# Designing a minibinder against a bacterial DUF4440 protein

The target was a bacterial DUF4440 domain-containing protein.

Target sequence: MIEEERIREAERARLRALVSADIVTAQRHHAPDFQLITPIGVVLSREQYLGAIAARQLRYLSWEPEEIAVRAYGSAAVIRYRSQLEVIFGGHHVPLSGYWHTDSYEYQDDRWVAVWSQATAVNREFG

Starting binder: SASLMRMIFKKMLRQAIVRLGKEEIDKHPEIKREVEEFEKDPEKMTQEEMSELLDKVKEEIKKQ

Every structure and binding effect here was computed rather than measured, and any of them could be mistaken.

## Around the target's His92 and Ile40

We began with K58L, in the binder's fourth helix, where Lys58 lay against the target's His92 and hydrogen-bonded to it. Predicted binding seemed weaker than for the starting design. The variant had no reliable docked structure. Leucine cannot hydrogen-bond through its side chain, which may explain the loss.

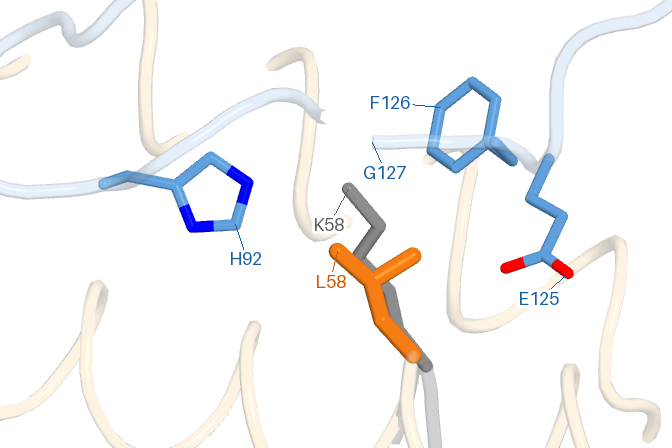
K58L near the target's His92 and Phe126, with the old side chain gray, the new one orange and target residues blue. Here and below, any dashes link polar atoms that lie close in one sampled model; some don't hold up in repeat predictions, and the text doesn't count them.

The next candidate combined K11V, A16L and D55N. In the binder's first helix, Lys11 hydrogen-bonded to the backbone of the target's Ile40, and Ala16 grazed the target's Phe126; in the fourth, Asp55 hydrogen-bonded to the target's His92. The variant was expected to keep the starting design's affinity. Val11 rested on the target's Ile40 and Val42, Leu16 found no lasting partner, and Asn55 only brushed His92. Nonpolar contact perhaps offset the lost hydrogen bonds. We kept the starting design.

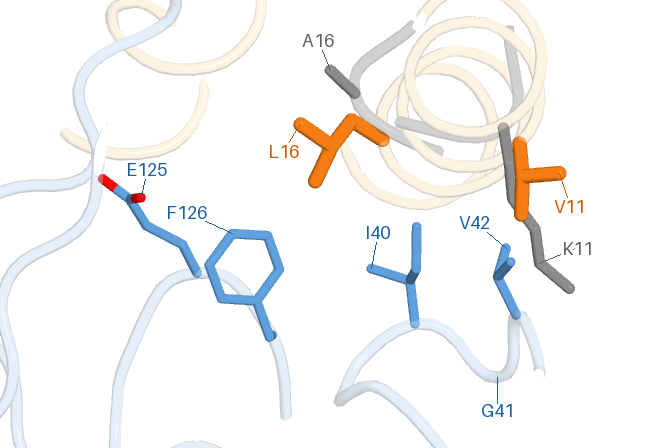
K11V and A16L near the target's Ile40, Val42 and Phe126.

Then came F9L with I61Y. The binder's Phe9 touched the target's Phe89, Gly90 and His92, while Ile61, in the fourth helix, had no regular partner. Computed against the starting design, the outcome was positive for binding. Leu9 retained Phe89 and His92, and Tyr61 reached the target's Phe126. A trimmer side chain or the new aromatic contact could have helped; this pair became the best design so far.

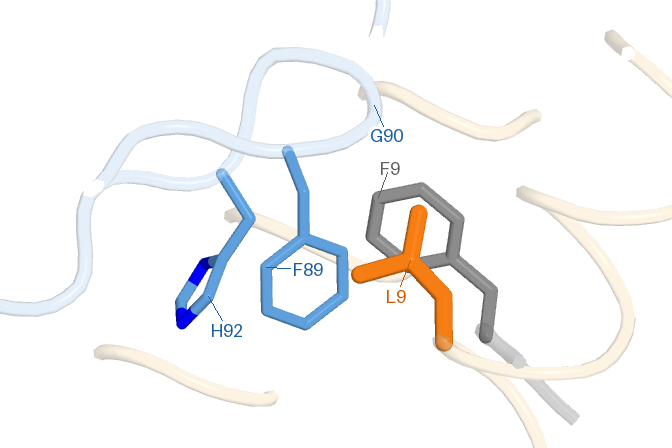
F9L beside the target's Phe89, Gly90 and His92.

## The target's Ile40 and its C-terminal tail

K11I, Q15H and R19L changed three first-helix residues, which now touched the target's Val42, Ile40 and Phe126, respectively. According to the prediction, this candidate bound far worse than the best design so far. No trustworthy complex emerged. Removing long, flexible polar side chains may have spoiled the fit, but no single swap could be blamed.

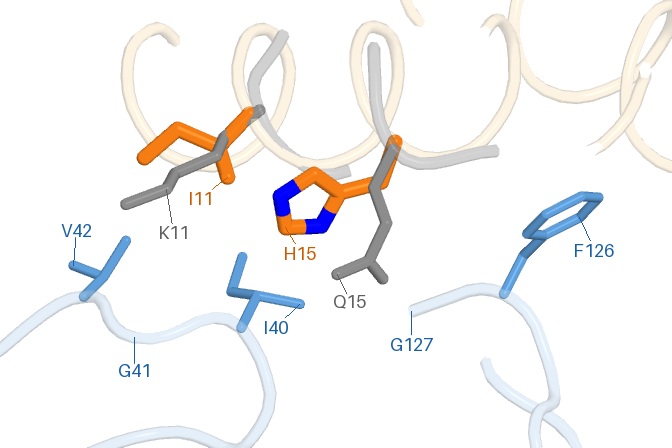
K11I and Q15H near the target's Ile40, Val42 and Phe126.

R19I alone replaced the binder arginine that leaned on the target's Phe126. Versus the best design so far, this was probably an equally good binder. Ile19 touched the same ring, suggesting that nonpolar surface mattered more here than charge. The swap was not kept.

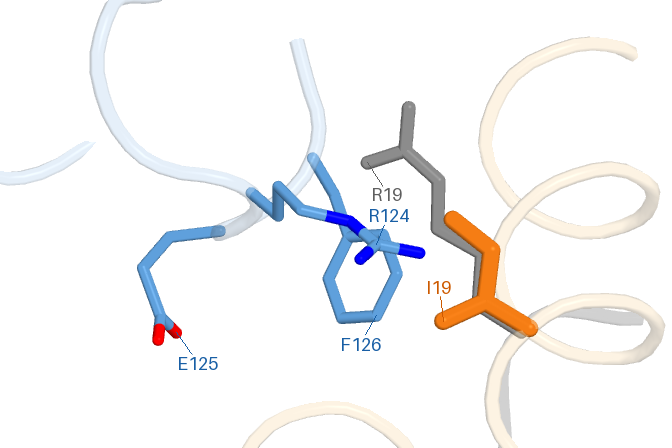
R19I beside the target's Arg124, Glu125 and Phe126.

K58L returned on the updated binder, where Lys58 hydrogen-bonded to the target's His92 and touched its Phe126. The swap made predicted binding weaker. Leu58 hardly reached His92, and the binder's Tyr61 lost Phe126. In both backgrounds, then, this position seemed to need a polar partner for the histidine.

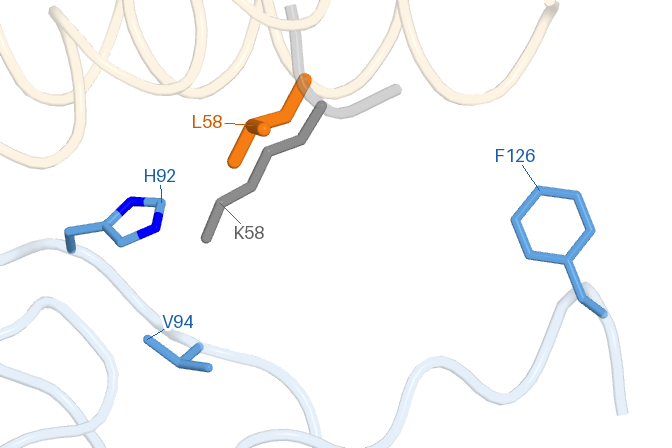
K58L near the target's His92, Val94 and Phe126.

## The patch around the target's Phe89

One candidate joined M5E, D41N and Y61L. The binder's Met5, in the first helix, lay on the target's Gln57, Phe89 and Gly90; its loop residue Asp41 had no stable contact; and its Tyr61 met the target's Phe126. Modelled binding seemed far weaker than for the best design so far, and the docking was uncertain. A charge beside Phe89 could have been costly, as could losing the tyrosine ring.

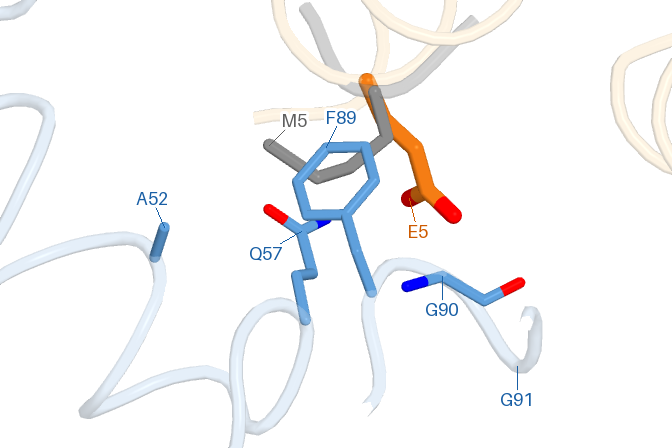
M5E near the target's Gln57, Phe89 and Gly90.

M5W and K11Q changed that same methionine and the binder lysine resting on the target's Val42. The variant was predicted to lose affinity relative to the best design so far. It gave no dependable pose either. Tryptophan may have been too bulky beside Phe89, although the glutamine could have contributed.

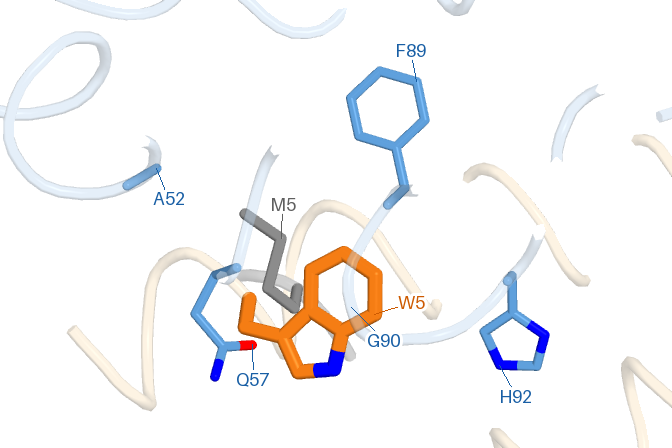
M5W near the target's Gln57, Phe89 and His92.

M5V changed only the binder's Met5, still in contact with the target's Gln57, Phe89 and Gly90. Computed against the best design so far, the outcome was strongly positive for binding. Val5 kept Gln57 and Phe89 but released Gly90. Farther away, the binder's Gln15 and Tyr61 gained hydrogen bonds to the target's Gly127 and Arg124, respectively, though a few other contacts faded. A compact nonpolar side chain plausibly let the whole binder settle better. We carried this swap forward.

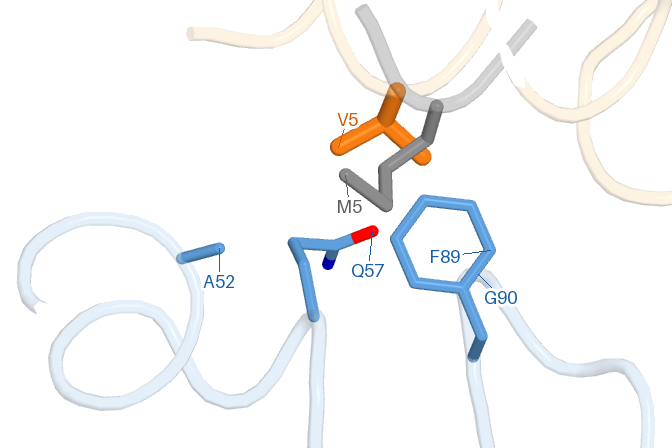
M5V beside the target's Gln57, Phe89 and Gly90.

## The binder's first helix and the nearby Gln47

Next were L9I, M12W and R19W. The binder's Leu9 touched the target's Phe89 and Gly90, Met12 touched Phe89 and Gly127, and Arg19 touched Phe126. According to the prediction, this candidate bound far worse than the best design so far. Trp12 spread across the target's Ile40, Phe89, His92, Val94 and Phe126, and Trp19 met Arg124 and Phe126. But Ile9 scarcely touched the target, and the binder's Gln15 and Gln47 lost hydrogen bonds. Those losses may have outweighed the added surface.

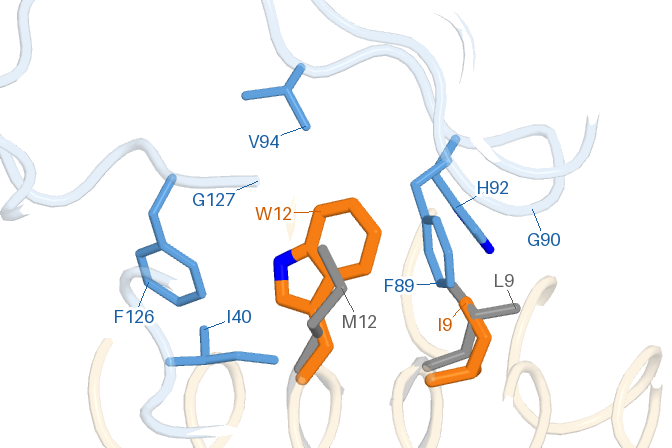
M12W and L9I near the target's Ile40, Phe89, His92 and Phe126.

R6N replaced a binder arginine with no persistent target contact. Versus the best design so far, the variant was predicted to be the weaker binder. Asn6 found no partner either, and neighboring contacts shifted both ways. The contacts did not explain the result, though asparagine is generally less comfortable in a helix.

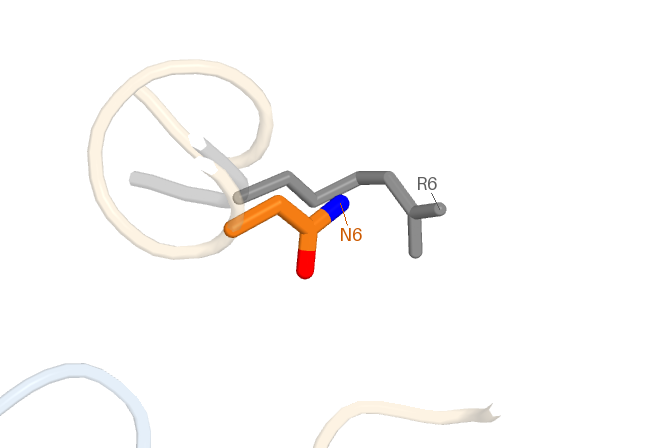
R6N, with no target residue close enough to be drawn.

L9I was then paired with Q47R. The binder's Leu9 sat on the target's Phe89 and Gly90, and Gln47, in the fourth helix, hydrogen-bonded to the target's Gln57. Together the swaps made modelled binding much weaker. Ile9 kept only Phe89, while Arg47 lay against Gly90 without the Gln57 bond. Both candidates containing isoleucine here had fared badly, so its branching near the backbone was a suspect, though never tested alone.

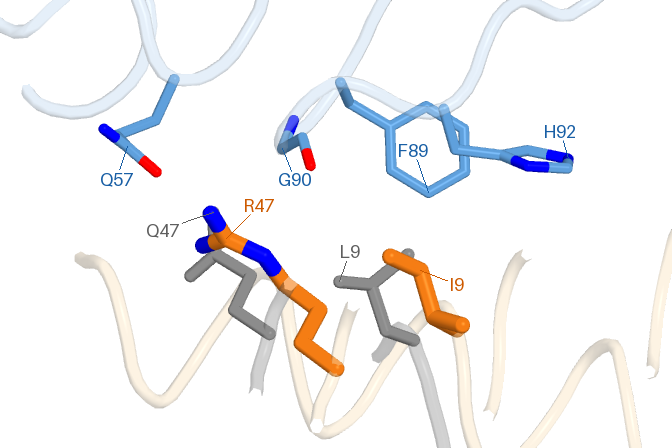
L9I and Q47R near the target's Gln57, Phe89 and Gly90.

K11H and Q15N followed. The binder's Lys11 touched the target's Val42, while Gln15 touched Ile40 and Phe126 and hydrogen-bonded to the backbone of Gly127. Predicted binding seemed far weaker than for the best design so far. The complex could not be placed with confidence. Asparagine may have been too short to do glutamine's job, but position 11 changed too.

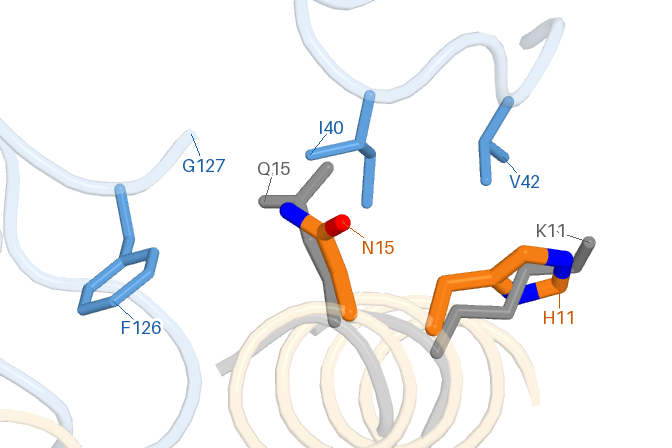
K11H and Q15N near the target's Ile40, Val42 and Gly127.

Another candidate combined M12W, R19W and Q47R. The binder's Met12 contacted the target's Phe89 and Gly127, Arg19 contacted Phe126, and Gln47 bonded to Gln57. The variant was expected to lose affinity against the best design so far. Trp12 again made broad contact, adding a hydrogen bond to the backbone of Phe126, but Trp19 and Arg47 only skimmed the target. As before, Arg47 failed to replace the Gln57 bond, a possible cause.

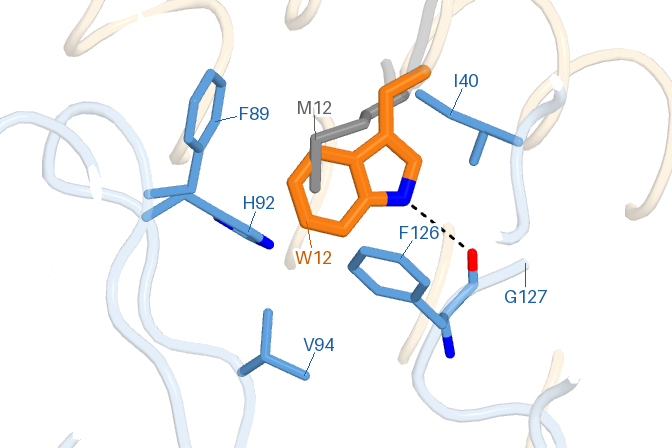
M12W among the target's Ile40, Phe89, His92, Val94 and Phe126.

## The target's Gln48, His92 and Glu125

L4D and K58D introduced two acids. The binder's Leu4 lay on the target's Leu44 and Gln48. Its Lys58 hydrogen-bonded to the target's His92 and the Phe126 backbone, and formed a salt bridge with Glu125. Computed against the best design so far, the outcome was flat for binding. Asp4 hydrogen-bonded to Gln48, and Asp58 kept only the His92 bond. That bond, which leucine could not make, seemed more important than positive charge. Neither swap was kept.

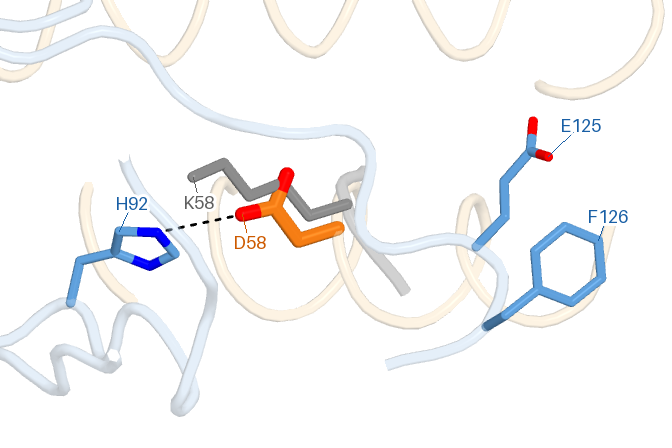
K58D near the target's His92, Glu125 and Phe126.

M12W and R19W next appeared with D55T. The binder's Met12 still met the target's Phe89 and Gly127, Arg19 met Phe126, and Asp55 hydrogen-bonded to His92. According to the prediction, this candidate bound better than the best design so far, and it took that place. Trp12 covered the target's Ile40, His92, Val94 and Phe126 and bonded to the Glu125 backbone. Trp19 lay along Glu125, Phe126 and Gly127, while Thr55 preserved the His92 bond. The tryptophans may have paid off because the binder's Leu9 and Gln47 were intact, or the threonine may have supplied the benefit.

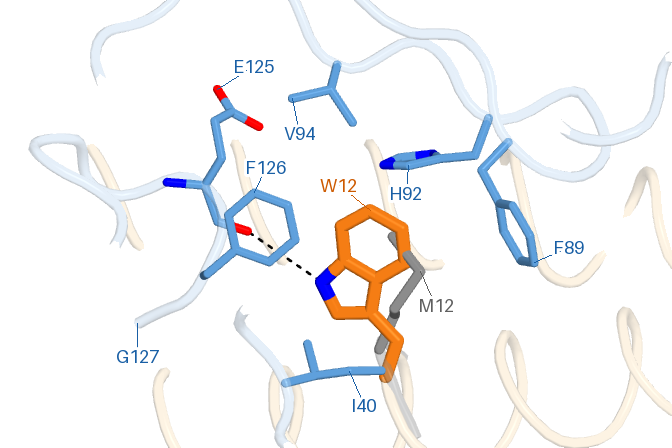
M12W among the target's Ile40, His92, Val94, Glu125 and Phe126.

L4K, K62R and Q64K altered both ends of the binder. Leu4 rested on the target's Leu44 and Gln48, Lys62 had a salt bridge to Glu125 and a backbone bond to Arg124, and Gln64 grazed Arg124. Versus the best design so far, this was probably a much weaker binder. Lys4 kept its neighbors and bonded to the target's Val43 backbone, but Arg62 barely reached Glu125, Lys64 had no steady partner, and Trp19 slipped off Glu125 and Gly127. A looser hold on the target's tail may have been responsible.

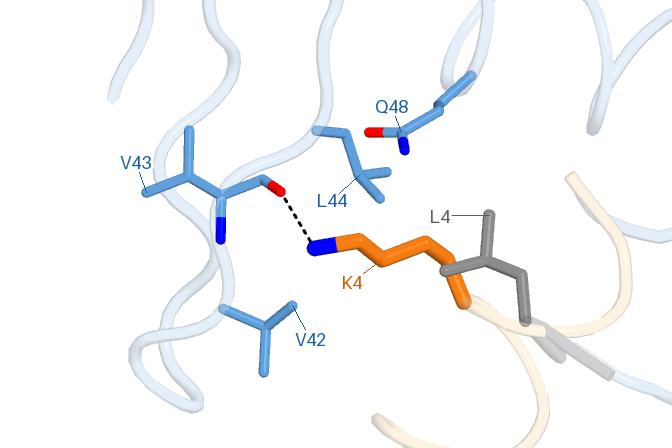
L4K near the target's Val43, Leu44 and Gln48.

K58H and K62R replaced the binder lysines that formed salt bridges with the target's Glu125; Lys58 also hydrogen-bonded to His92. The swaps left predicted binding about the same and were not kept. His58 retained the His92 bond and touched the target's Val94 and Phe126. Arg62 held its salt bridge this time and met the target's Pro95, so arginine alone seemed unlikely to explain the previous loss.

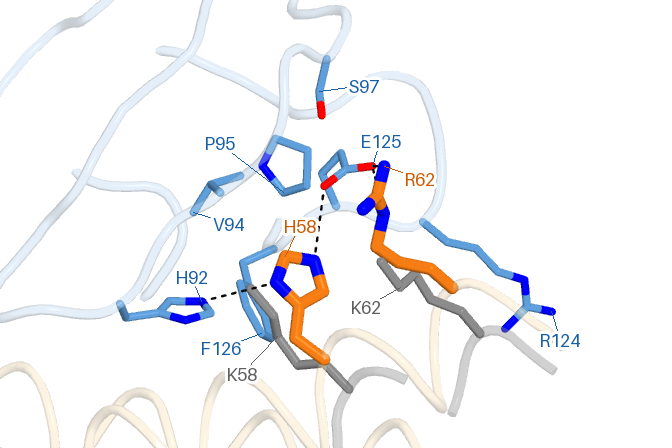
K58H and K62R near the target's His92, Val94, Pro95 and Glu125.

## What this target wants from a binder

The best design overall carried M5V, F9L, M12W, R19W, D55T and I61Y. It was predicted to bind far better than the starting design, through a confidently modelled interface.

Final binder: SASLVRMILKKWLRQAIVWLGKEEIDKHPEIKREVEEFEKDPEKMTQEEMSELLTKVKEEYKKQ

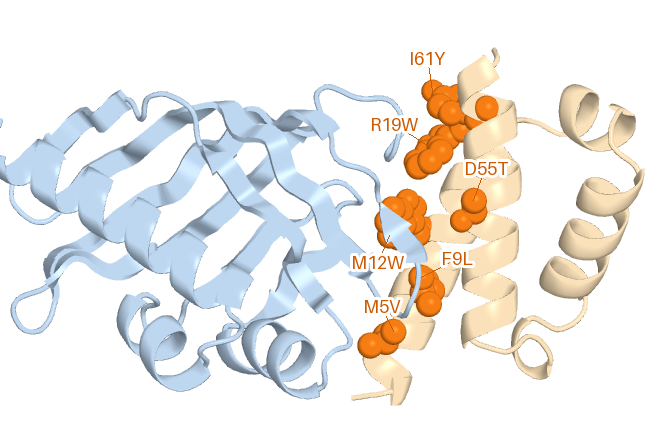
The final complex, with the target pale blue, the binder pale orange and side chains that differ from the start as orange spheres.

The predictions favored modest nonpolar side chains against the target's Phe89: Val5, Ile8 and Leu9 on the binder. Valine at position 5 was the clearest single gain. Large aromatics suited the target's tail, with the binder's Trp12 spanning Ile40, His92, Val94 and Phe126, and Trp19 and Tyr61 lying along the terminal residues. Their benefit appeared only in combinations.

The models also favored hydrogen-bonding partners for the target's His92 at binder positions 51, 55 and 58. Lysine, aspartate and histidine all served at 58, the latter two alongside other swaps. The binder's Gln15 bonded to the target's Ile40, Gln47 to Gln57, and Lys62 paired with Glu125.

The predictions argued most directly against leucine at binder position 58 and asparagine at 6. Less certainly, because other swaps came along, they discouraged glutamate or tryptophan at 5, isoleucine at 9, arginine at 47 and replacing Gln15. Added contact seemed worthwhile only when the rest of the interface stayed well seated.